The target is RNA 2',3'-cyclic phosphodiesterase from Chloroflexota.

Target sequence: MRAFVAIELPLSVQTALAGVGAQLRAALPNQRVRWVAPSHIHLTIKFLGEISSMQADDLAGDLLPVAVQLLPIRLALGAAGCFSQRGMPGALWVGLSGEKTPLNGLQRAVEAAALARGHQPETRAFRPHLTLGRFGAGLPAAAAGQVAAALQKVEVPLNGHWIASDFSLMRSELLATGAKYTRLHKFAFGGH

Starting minibinder sequence: MSETIKEIKKLFKQLLDLVDYFYDEHVGDTEYSSPASKETLEQFYKNMSAILIKIKKEIEKLAQ

Predicted complex (target, then binder):
Amino acid sequence: MRAFVAIELPLSVQTALAGVGAQLRAALPNQRVRWVAPSHIHLTIKFLGEISSMQADDLAGDLLPVAVQLLPIRLALGAAGCFSQRGMPGALWVGLSGEKTPLNGLQRAVEAAALARGHQPETRAFRPHLTLGRFGAGLPAAAAGQVAAALQKVEVPLNGHWIASDFSLMRSELLATGAKYTRLHKFAFGGH
Amino acid sequence: MSETIKEIKKLFKQLLDLVDYFYDEHVGDTEYSSPASKETLEQFYKNMSAILIKIKKEIEKLAQ
């Protein structure tokens, strides 16, 4: 199964991100974007790739004591941005602000637990973000400028903040109708 | 007739989105790309086939 570790978002933050997505969609009417449903937007901590059910259960057993030793994290929406691939737009996202030091601590703790279980190490710097959508193939040459202009105009709501009280081990499946996420395990932070 | 053409356009968009999703997950070099398992490839084939069958059925409505 494909699996990942993530912080899931409360409904109020999903609604704020839907508003950001609506602004970007309106500003990019001629671009083919695979928009993430607001209820599927999440903060990825670690991708695990293809793992077995036993690997998922073993990692979950190790993540529970990790979570209990961490406190809830105050997070807020940051600026909208775009990751590029080969000079062309790849993904649209909203960044994170708030208690970044505890968030980085969570990422390091999850990485260490996964490495101890033999999962592939992450070699890229942790760049917390909330993916809103991904561009399809065959973008026109003007797409990069249109995306840059859209990002200059987009407004991210000030009420996009919350306290993350848990994180989850998630399963991802690709269906004909799009991605399906299933929560395998949920881990409450300590003091919760 | 107009509704049939709209449905065909929707199904082609679903097909392209499924291919792009699979590319990002298993072929490209995104932060979450990894090689597809045999099970994942079989599921991708089934999903593609299901959409193609629906497209064929909608096209057949235009002949009537």
């Amino acid at each position: 199964m494909r699996a990942f570790v993530a912080i899931e978002l409360p409904l109020s933050v999903q609604t704020a991100l839907a508003g950001v997505g609506a602004q970007l969609r309106a500003a990019l009417p001629n671009q083919r974007v695979r928009w993430v449903a607001p209820s599927h937007i999440h903060l990825t901590i670690k991708f695990l790739g293809e793992i077995s059910s036993m690997q998922a259960d073993d990692l979950a057993g190790d993540l529970l004591p990790v979570a209990v030793q961490l406190l809830p994290i105050r997070l807020a929406l940051g600026a909208a941005g775009c990751f590029s691939q080969r000079g062309m737009p790849g993904a649209l996202w909203v960044g994170l602000s708030g208690e970044k030091t505890p968030l980085n601590g969570l990422q390091r703790a999850v990485e260490a637990a996964a490495l101890a279980r033999g999962h592939q190490p992450e070699t890229r710097a942790f760049r917390p973000h909330l993916t809103l959508g991904r561009f399809g193939a065959g973008l026109p040459a003007a797409a990069a400028g249109q995306v840059a202009a859209a990002l200059q105009k987009v407004e991210v709501p000030l009420n996009g903040h919350w306290i993350a009280s848990d994180f989850s081990l998630m399963r991802s499946e690709l269906l004909a109708t799009g991605a399906k996420y299933t929560r395998l395990h949920k881990f409450a932070f300590g003091g919760h | 007739m107009s509704e049939t053409i709209k449905e065909i356009k929707k199904l082609f968009k679903q097909l392209l989105d499924l291919v792009d999703y699979f590319y990002d997950e298993h072929v490209g070099d995104t932060e979450y790309s990894s090689p597809a398992s045999k099970e994942t490839l079989e599921q991708f084939y089934k999903n593609m086939s299901a959409i193609l069958i629906k497209i064929k059925k909608e096209i057949e409505k235009l002949a009537q």

All structures and binding effects described here are computed predictions, and none is measured.

## Variant 1

The binder's first mutations are D17->E + Y21->Q + E31->G. Beforehand, D17 forms a salt bridge with target R32, Y21 rests on target L174 and A179, and E31 touches target F47 and pairs with R134. With these mutations, the binder likely ranks alongside the starting design, which remains the parent sequence.

Both salt bridges disappear, as does one from binder D20 to target R32. Q21 still touches target L174, and the G31 backbone hydrogen-bonds to target R124, perhaps offsetting the losses.

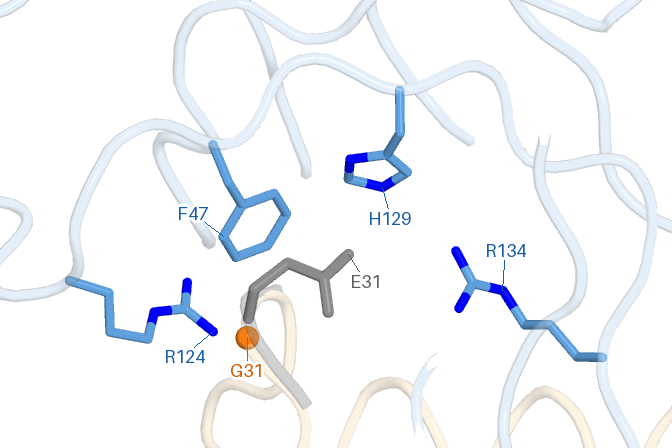
E31->G near target F47, R124, H129 and R134, with the old side chain gray, the new residue orange and target residues blue. Each close-up shows one of several predicted models, with close polar atoms joined by dashes; some don't hold up in repeat predictions, and the text doesn't count them.

## Variant 2

D20->E + Y32->S changes an aspartate paired with target R32 and a loop tyrosine lying against target F47 and R134. Interaction with the target is predicted to be essentially unaffected, so the parent sequence stays.

The longer E20 pairs with target R34 and hydrogen-bonds to the A137 backbone. S32 loses target R134 but keeps F47 and a backbone hydrogen bond to R2. Gains and losses may cancel.

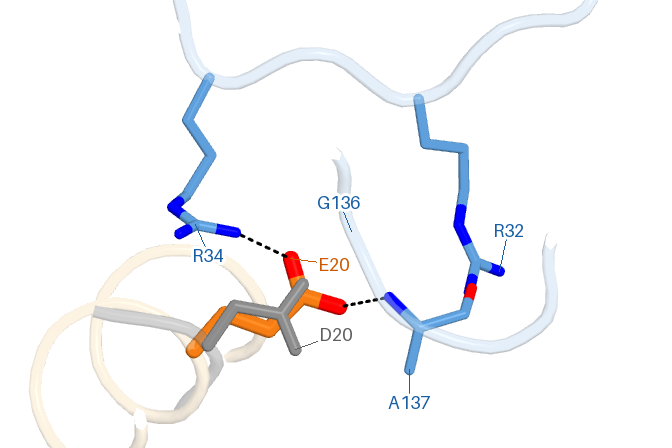
D20->E beside target R32, R34, G136 and A137.

## Variant 3

In K13->M + D20->P + E31->Q, the lysine has no steady partner, while D20 and E31 pair with target R32 and R134, respectively. The modelled grip on the target loosens relative to the parent sequence.

No reliable bound arrangement emerges. Proline lacks the backbone NH that a helix needs, so it may distort the binder's first helix, although its effect is not isolated.

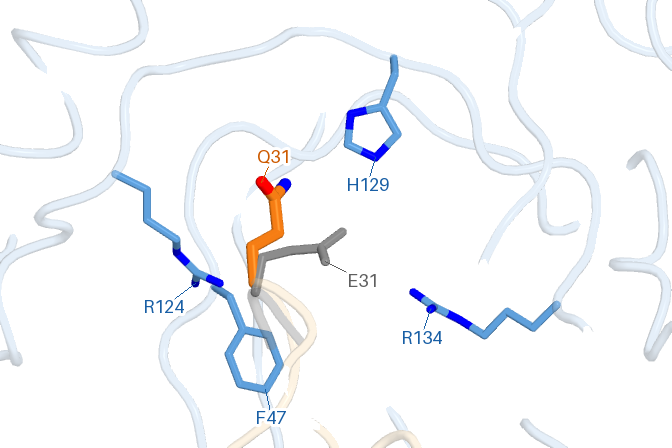
E31->Q among target F47, R124, H129 and R134.

## Variant 4

D29->Q + T30->W + I51->W alters two loop residues that graze target Q85 and R124, plus a second-helix isoleucine resting on target A176. The predicted effect on binding is unfavorable.

The binder cannot be placed with confidence, so contacts offer no explanation. The tryptophans may simply be too bulky for these sites.

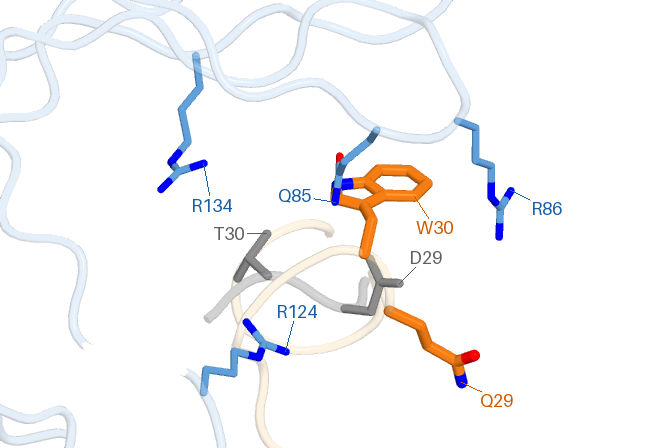
T30->W + D29->Q overlaid on the parent pose, near target Q85, R86, R124 and R134.

## Variant 5

D17->W + D24->Y replaces first-helix aspartates that form salt bridges with target R32 and R34, respectively. This variant is expected to bind less tightly than the parent sequence.

Its position on the target is uncertain. Trading small acids for large aromatic rings plausibly spoils the charge match with these arginines.

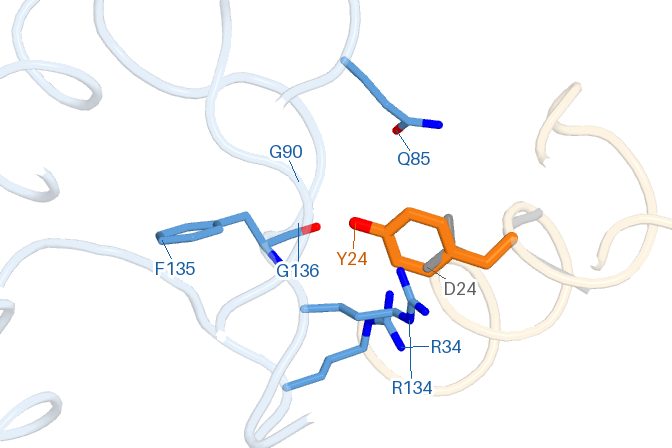
D24->Y overlaid on the parent pose, near target R34, Q85 and R134.

## Variant 6

Next comes L16->R + Y21->E + N47->A. L16 brushes target R32, Y21 lies on target L174 and A179, and N47 hydrogen-bonds to the target's L174 backbone. Introducing these mutations is predicted to raise binding greatly, and the variant becomes the parent sequence.

E21 gains a salt bridge to target R34 while still touching L174, and A47 fits against target L175 and A176. Binder S37 and Q43 gain hydrogen bonds to target E50 and E173. R16 sits against the like-charged target R32, which loses its bridges to binder D17 and D20. An added acid beside R34 is a plausible source of the gain, but no mutation can be credited alone.

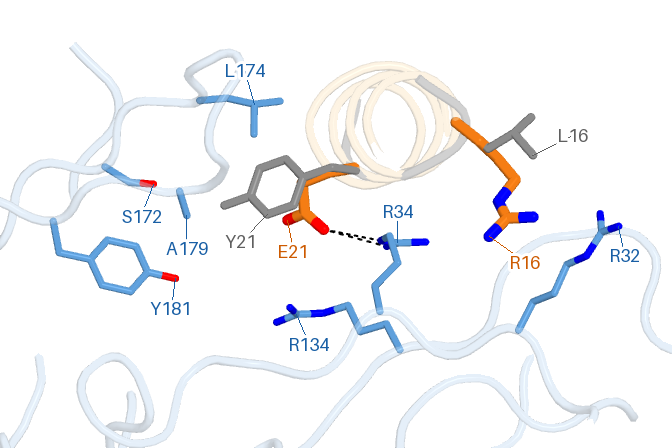
Y21->E + L16->R with target R32, R34, L174 and A179.

## Variant 7

Y32->E + I51->W replaces the tyrosine contacting target R2, F47 and R134 and the isoleucine touching target A176. With this pair, the binder likely ranks far below the parent sequence.

No dependable complex is obtained. Serine was tolerated at position 32 in variant 2, so ring loss alone is an unlikely cause. The new charge or the bulk of W51 may be responsible.

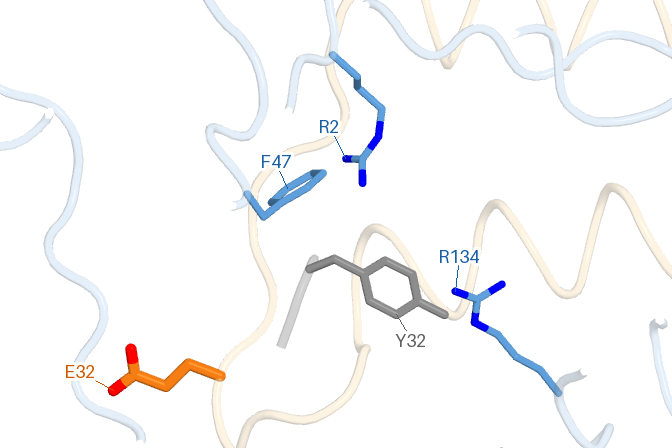
Y32->E overlaid on the parent pose, beside target R2, F47 and R134.

## Variant 8

Before E31->G + A47->Y, the glutamate leans on target R124 and the alanine on target L175 and A176. Under this variant, interaction with the target is predicted to be disfavored.

G31 makes a backbone hydrogen bond to R124, and Y47 keeps the alanine's partners. However, binder S37 and Q43 lose their hydrogen bonds to target E50 and E173, suggesting that the large ring shifts the second helix.

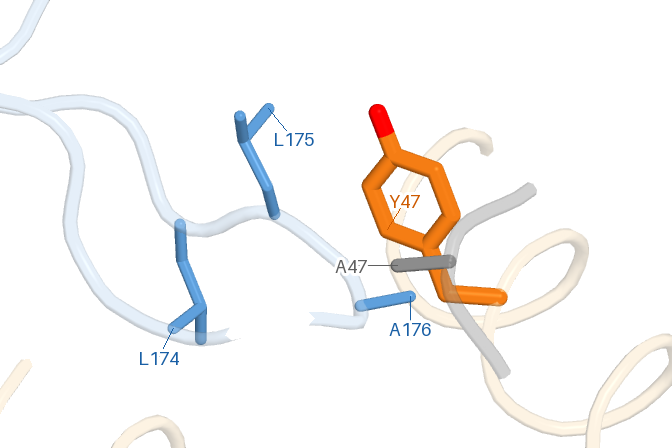
A47->Y against target L174, L175 and A176.

## Variant 9

D24->E + E31->M lengthens the acid paired with target R34 and removes the charge lying against target R124. The computed grip on the target loosens.

E24 keeps the salt bridge, while M31 still touches R124 and adds a backbone hydrogen bond to it. These contacts do not explain the decline.

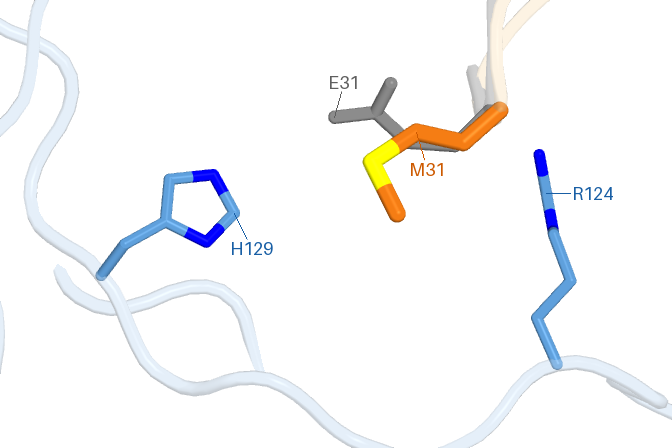
E31->M beside target R124 and H129.

## Variant 10

In Q14->R + D17->N + A36->D, the original residues respectively hydrogen-bond to the target's A176 backbone, touch its R34 and skim its E50. The predicted effect on binding is unfavorable.

R14 and N17 preserve their contacts, but D36 finds no steady partner. Target E50 loses its hydrogen bonds from binder S37 and T40, possibly because the added acid pushes the loop away.

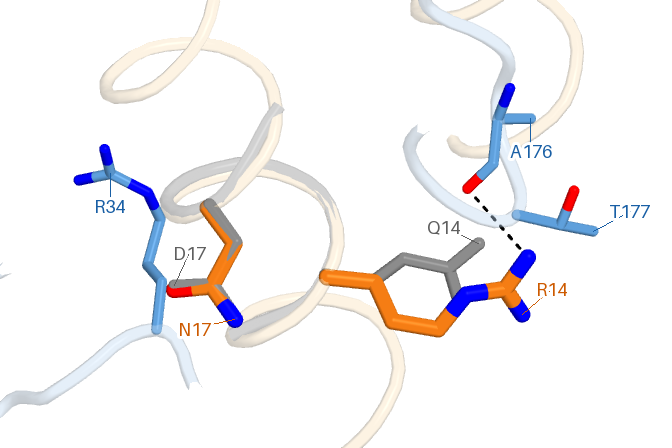
Q14->R + D17->N with target R34, A176 and T177.

## Variant 11

R16->L + A47->D changes the arginine next to target R32 and the alanine on target L175 and A176. This variant is expected to bind about as tightly as the parent sequence, which is retained.

L16 hardly reaches R32, and binder D20 regains its salt bridge there. D47 keeps only A176, while hydrogen bonds to target E50 and E173 vanish. Relief of repulsion at one site may balance a poorer fit at the other.

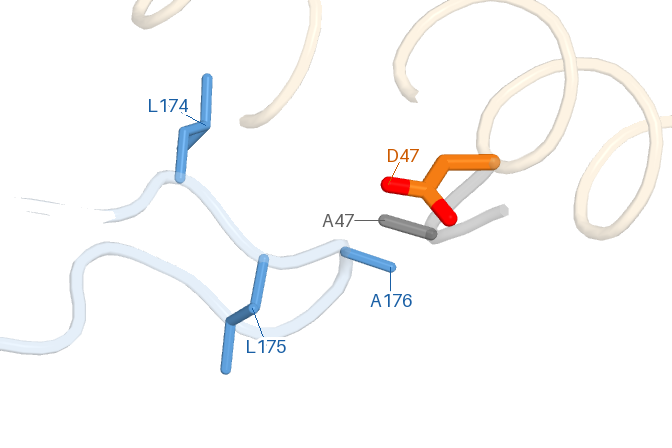
A47->D near target L174, L175 and A176.

## Variant 12

S37->Y + T40->K + Q43->M replaces the hydrogen-bond partners of target E50 (S37 and T40) and target E173 (Q43). Introducing these mutations is predicted to lower binding sharply.

The resulting pose is too uncertain to interpret. Lysine could attract E50 in principle, but this spot may have room only for small hydroxyl side chains.

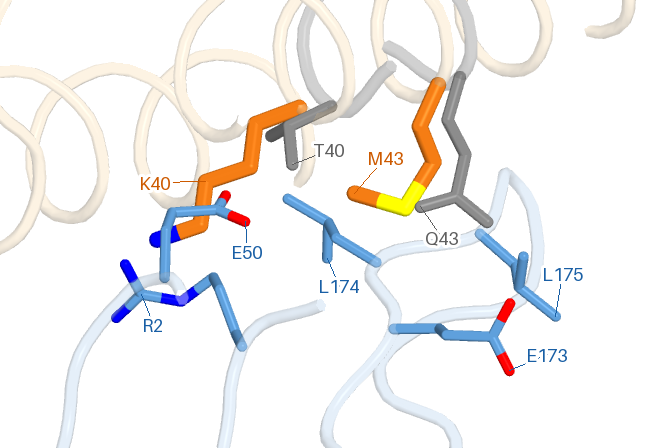
Q43->M + T40->K overlaid on the parent pose, near target R2, E50 and E173.

## Variant 13

E25->Q + T40->S alters a glutamate that forms a salt bridge with target R2 and a threonine that hydrogen-bonds to target E50. The modelled grip tightens, making this the new parent sequence.

Q25 hydrogen-bonds to R2 through both side chain and backbone, and S40 keeps the bond to E50. Elsewhere, binder F22 meets target L174, binder E31 pairs with target R134, and binder E39 bonds to the target's M1 backbone, while links to target Q85, R124 and E173 are lost. These conservative changes may let the binder settle into a better overall fit.

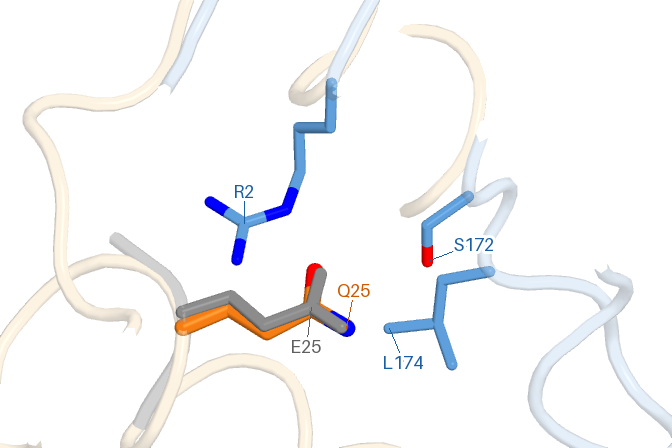
E25->Q with target R2, S172 and L174.

## Variant 14

R16->A + E39->L removes the arginine beside target R32 and a glutamate that, although close to target E50, bonds to the target's M1 backbone and pairs with its R171. With these mutations, the binder likely ranks far below the parent sequence.

No trustworthy pose results. Since variant 11 tolerated losing R16, the likelier cause is L39, whose side chain can make neither polar contact.

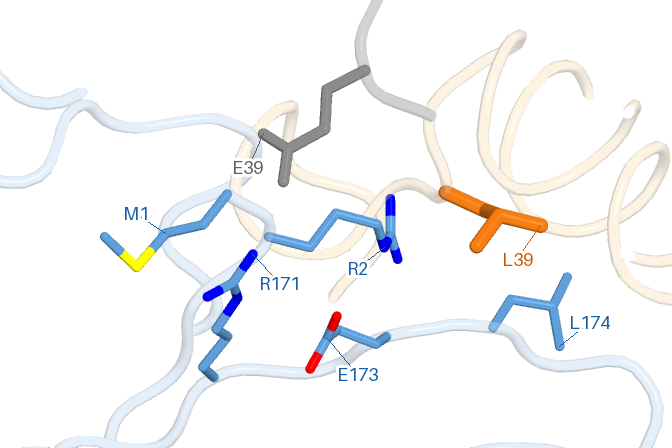
E39->L overlaid on the parent pose, near target M1, R171 and E173.

## Variant 15

L18->M + E21->D changes two residues touching target L174, of which E21 also pairs with target R34. Interaction with the target is predicted to be disfavored.

M18 extends across target L174, L175 and A176, and D21 retains the bridge, but binder E31 loses its bridge to target R134. The shorter acid may pull the binder slightly out of position to reach R34.

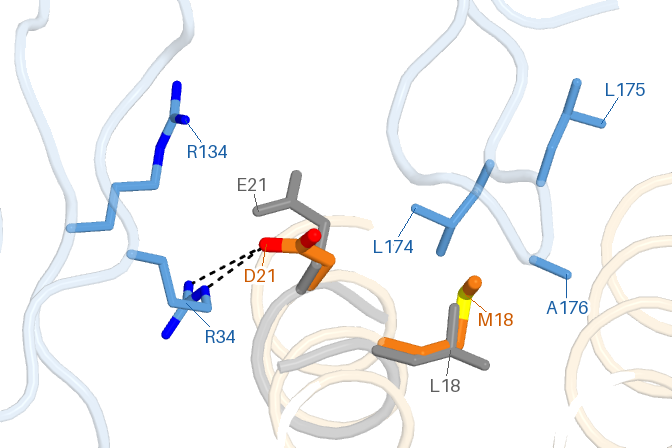
E21->D + L18->M with target R34, R134, L174, L175 and A176.

## Variant 16

Before T30->Q + I51->V, the threonine's backbone hydrogen-bonds to target R124 and the isoleucine rests on target A176. The computed effect on binding is unfavorable.

V51 still touches A176. Q30 bonds to target Q85, and binder D29 engages target Q85 and R86. Meanwhile, binder Q25 loses its side-chain bond to target R2, and binder E31 its bridge to target R134. The loop seems to trade valuable contacts for less useful ones.

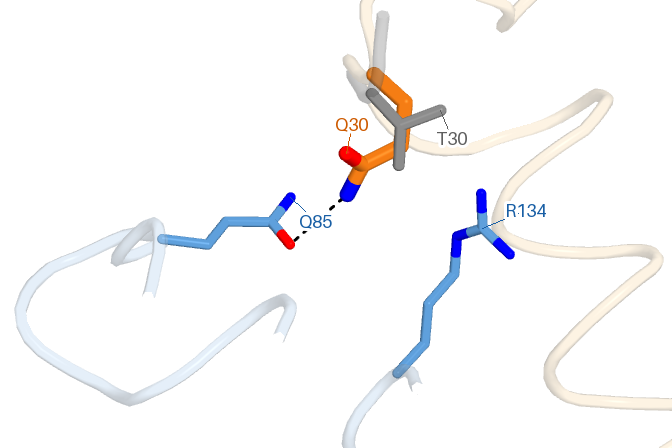
T30->Q near target Q85 and R134.

## Variant 17

L18->N + A50->E replaces a leucine lying on target L174 and an alanine with no steady target contact. This variant is expected to bind more tightly than the parent sequence and takes its place.

N18 still touches L174 and adds hydrogen bonds to the target backbone at L175 and A176. The binder's new E50 rests on target A176, and binder Q43 regains its bond to target E173. An amide probably suits this exposed backbone by supplying hydrogen bonds that leucine and methionine cannot, though either mutation may contribute.

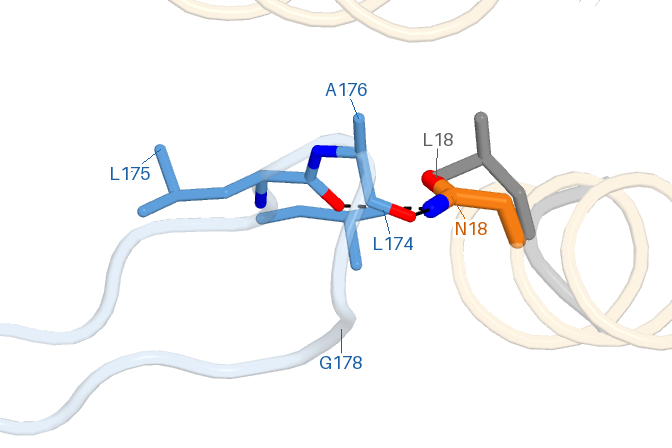
L18->N beside target L174, L175, A176 and G178.

## Variant 18

Q25->F + E39->V puts hydrophobic residues in place of the glutamine bonded to target R2 and the glutamate engaging target M1 and R171. Introducing the pair is predicted to lower binding greatly.

F25 retains packing and the backbone bond to R2 but loses the side-chain bond, and V39 has no steady partner. Target R134 switches its salt bridge from binder E31 to E21. The lost polar contacts probably explain the drop, consistent with variant 14.

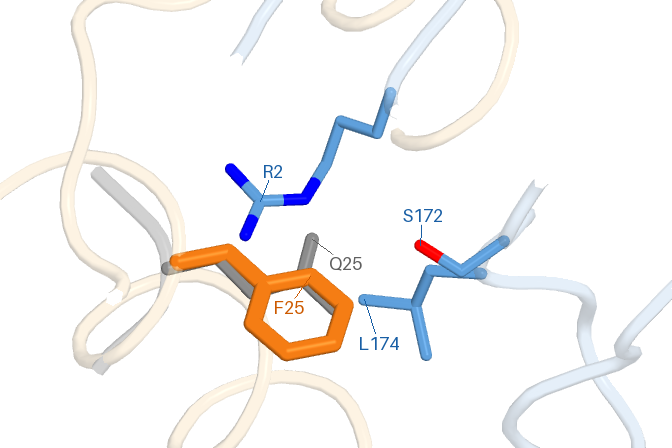
Q25->F with target R2, S172 and L174.

## What this target wants

The best design is variant 17, which is predicted to bind far better than the start and has a confidently modelled interface. It carries L16->R + L18->N + Y21->E + E25->Q + T40->S + N47->A + A50->E.

Final sequence: MSETIKEIKKLFKQLRDNVDEFYDQHVGDTEYSSPASKESLEQFYKAMSEILIKIKKEIEKLAQ

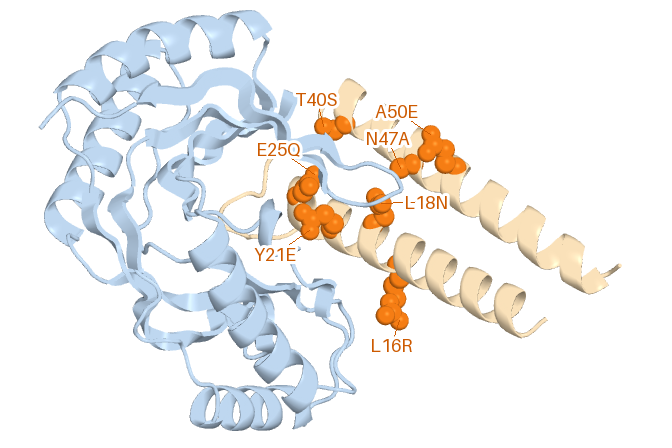
The final complex, with the target pale blue, the binder pale orange and side chains that differ from the start as orange spheres.

The predictions favor an acidic face on the binder's first helix, with D20, E21 and D24 meeting target R32 and R34. Target R2 suits hydrogen-bond partners such as binder Q25 and S34, while binder E31 and Y32 hold target R134. Along target L174 to A176, the favored binder offers amides at 14 and 18 for the backbone, a small residue at 47, and packing from F22 and I51. It also places small hydroxyl side chains at 37 and 40 for target E50, and glutamate at 39 for target M1 and R171.

Because the mutations came in groups, individual preferences remain inferences. The predictions argue against proline in the binder's first helix, aromatics replacing its aspartates, hydrophobic residues at 39, and bulky ones at 37, 40, 47 or 51. They favor adding contacts in ways that preserve the polar links to target R2, E50, R134 and R171.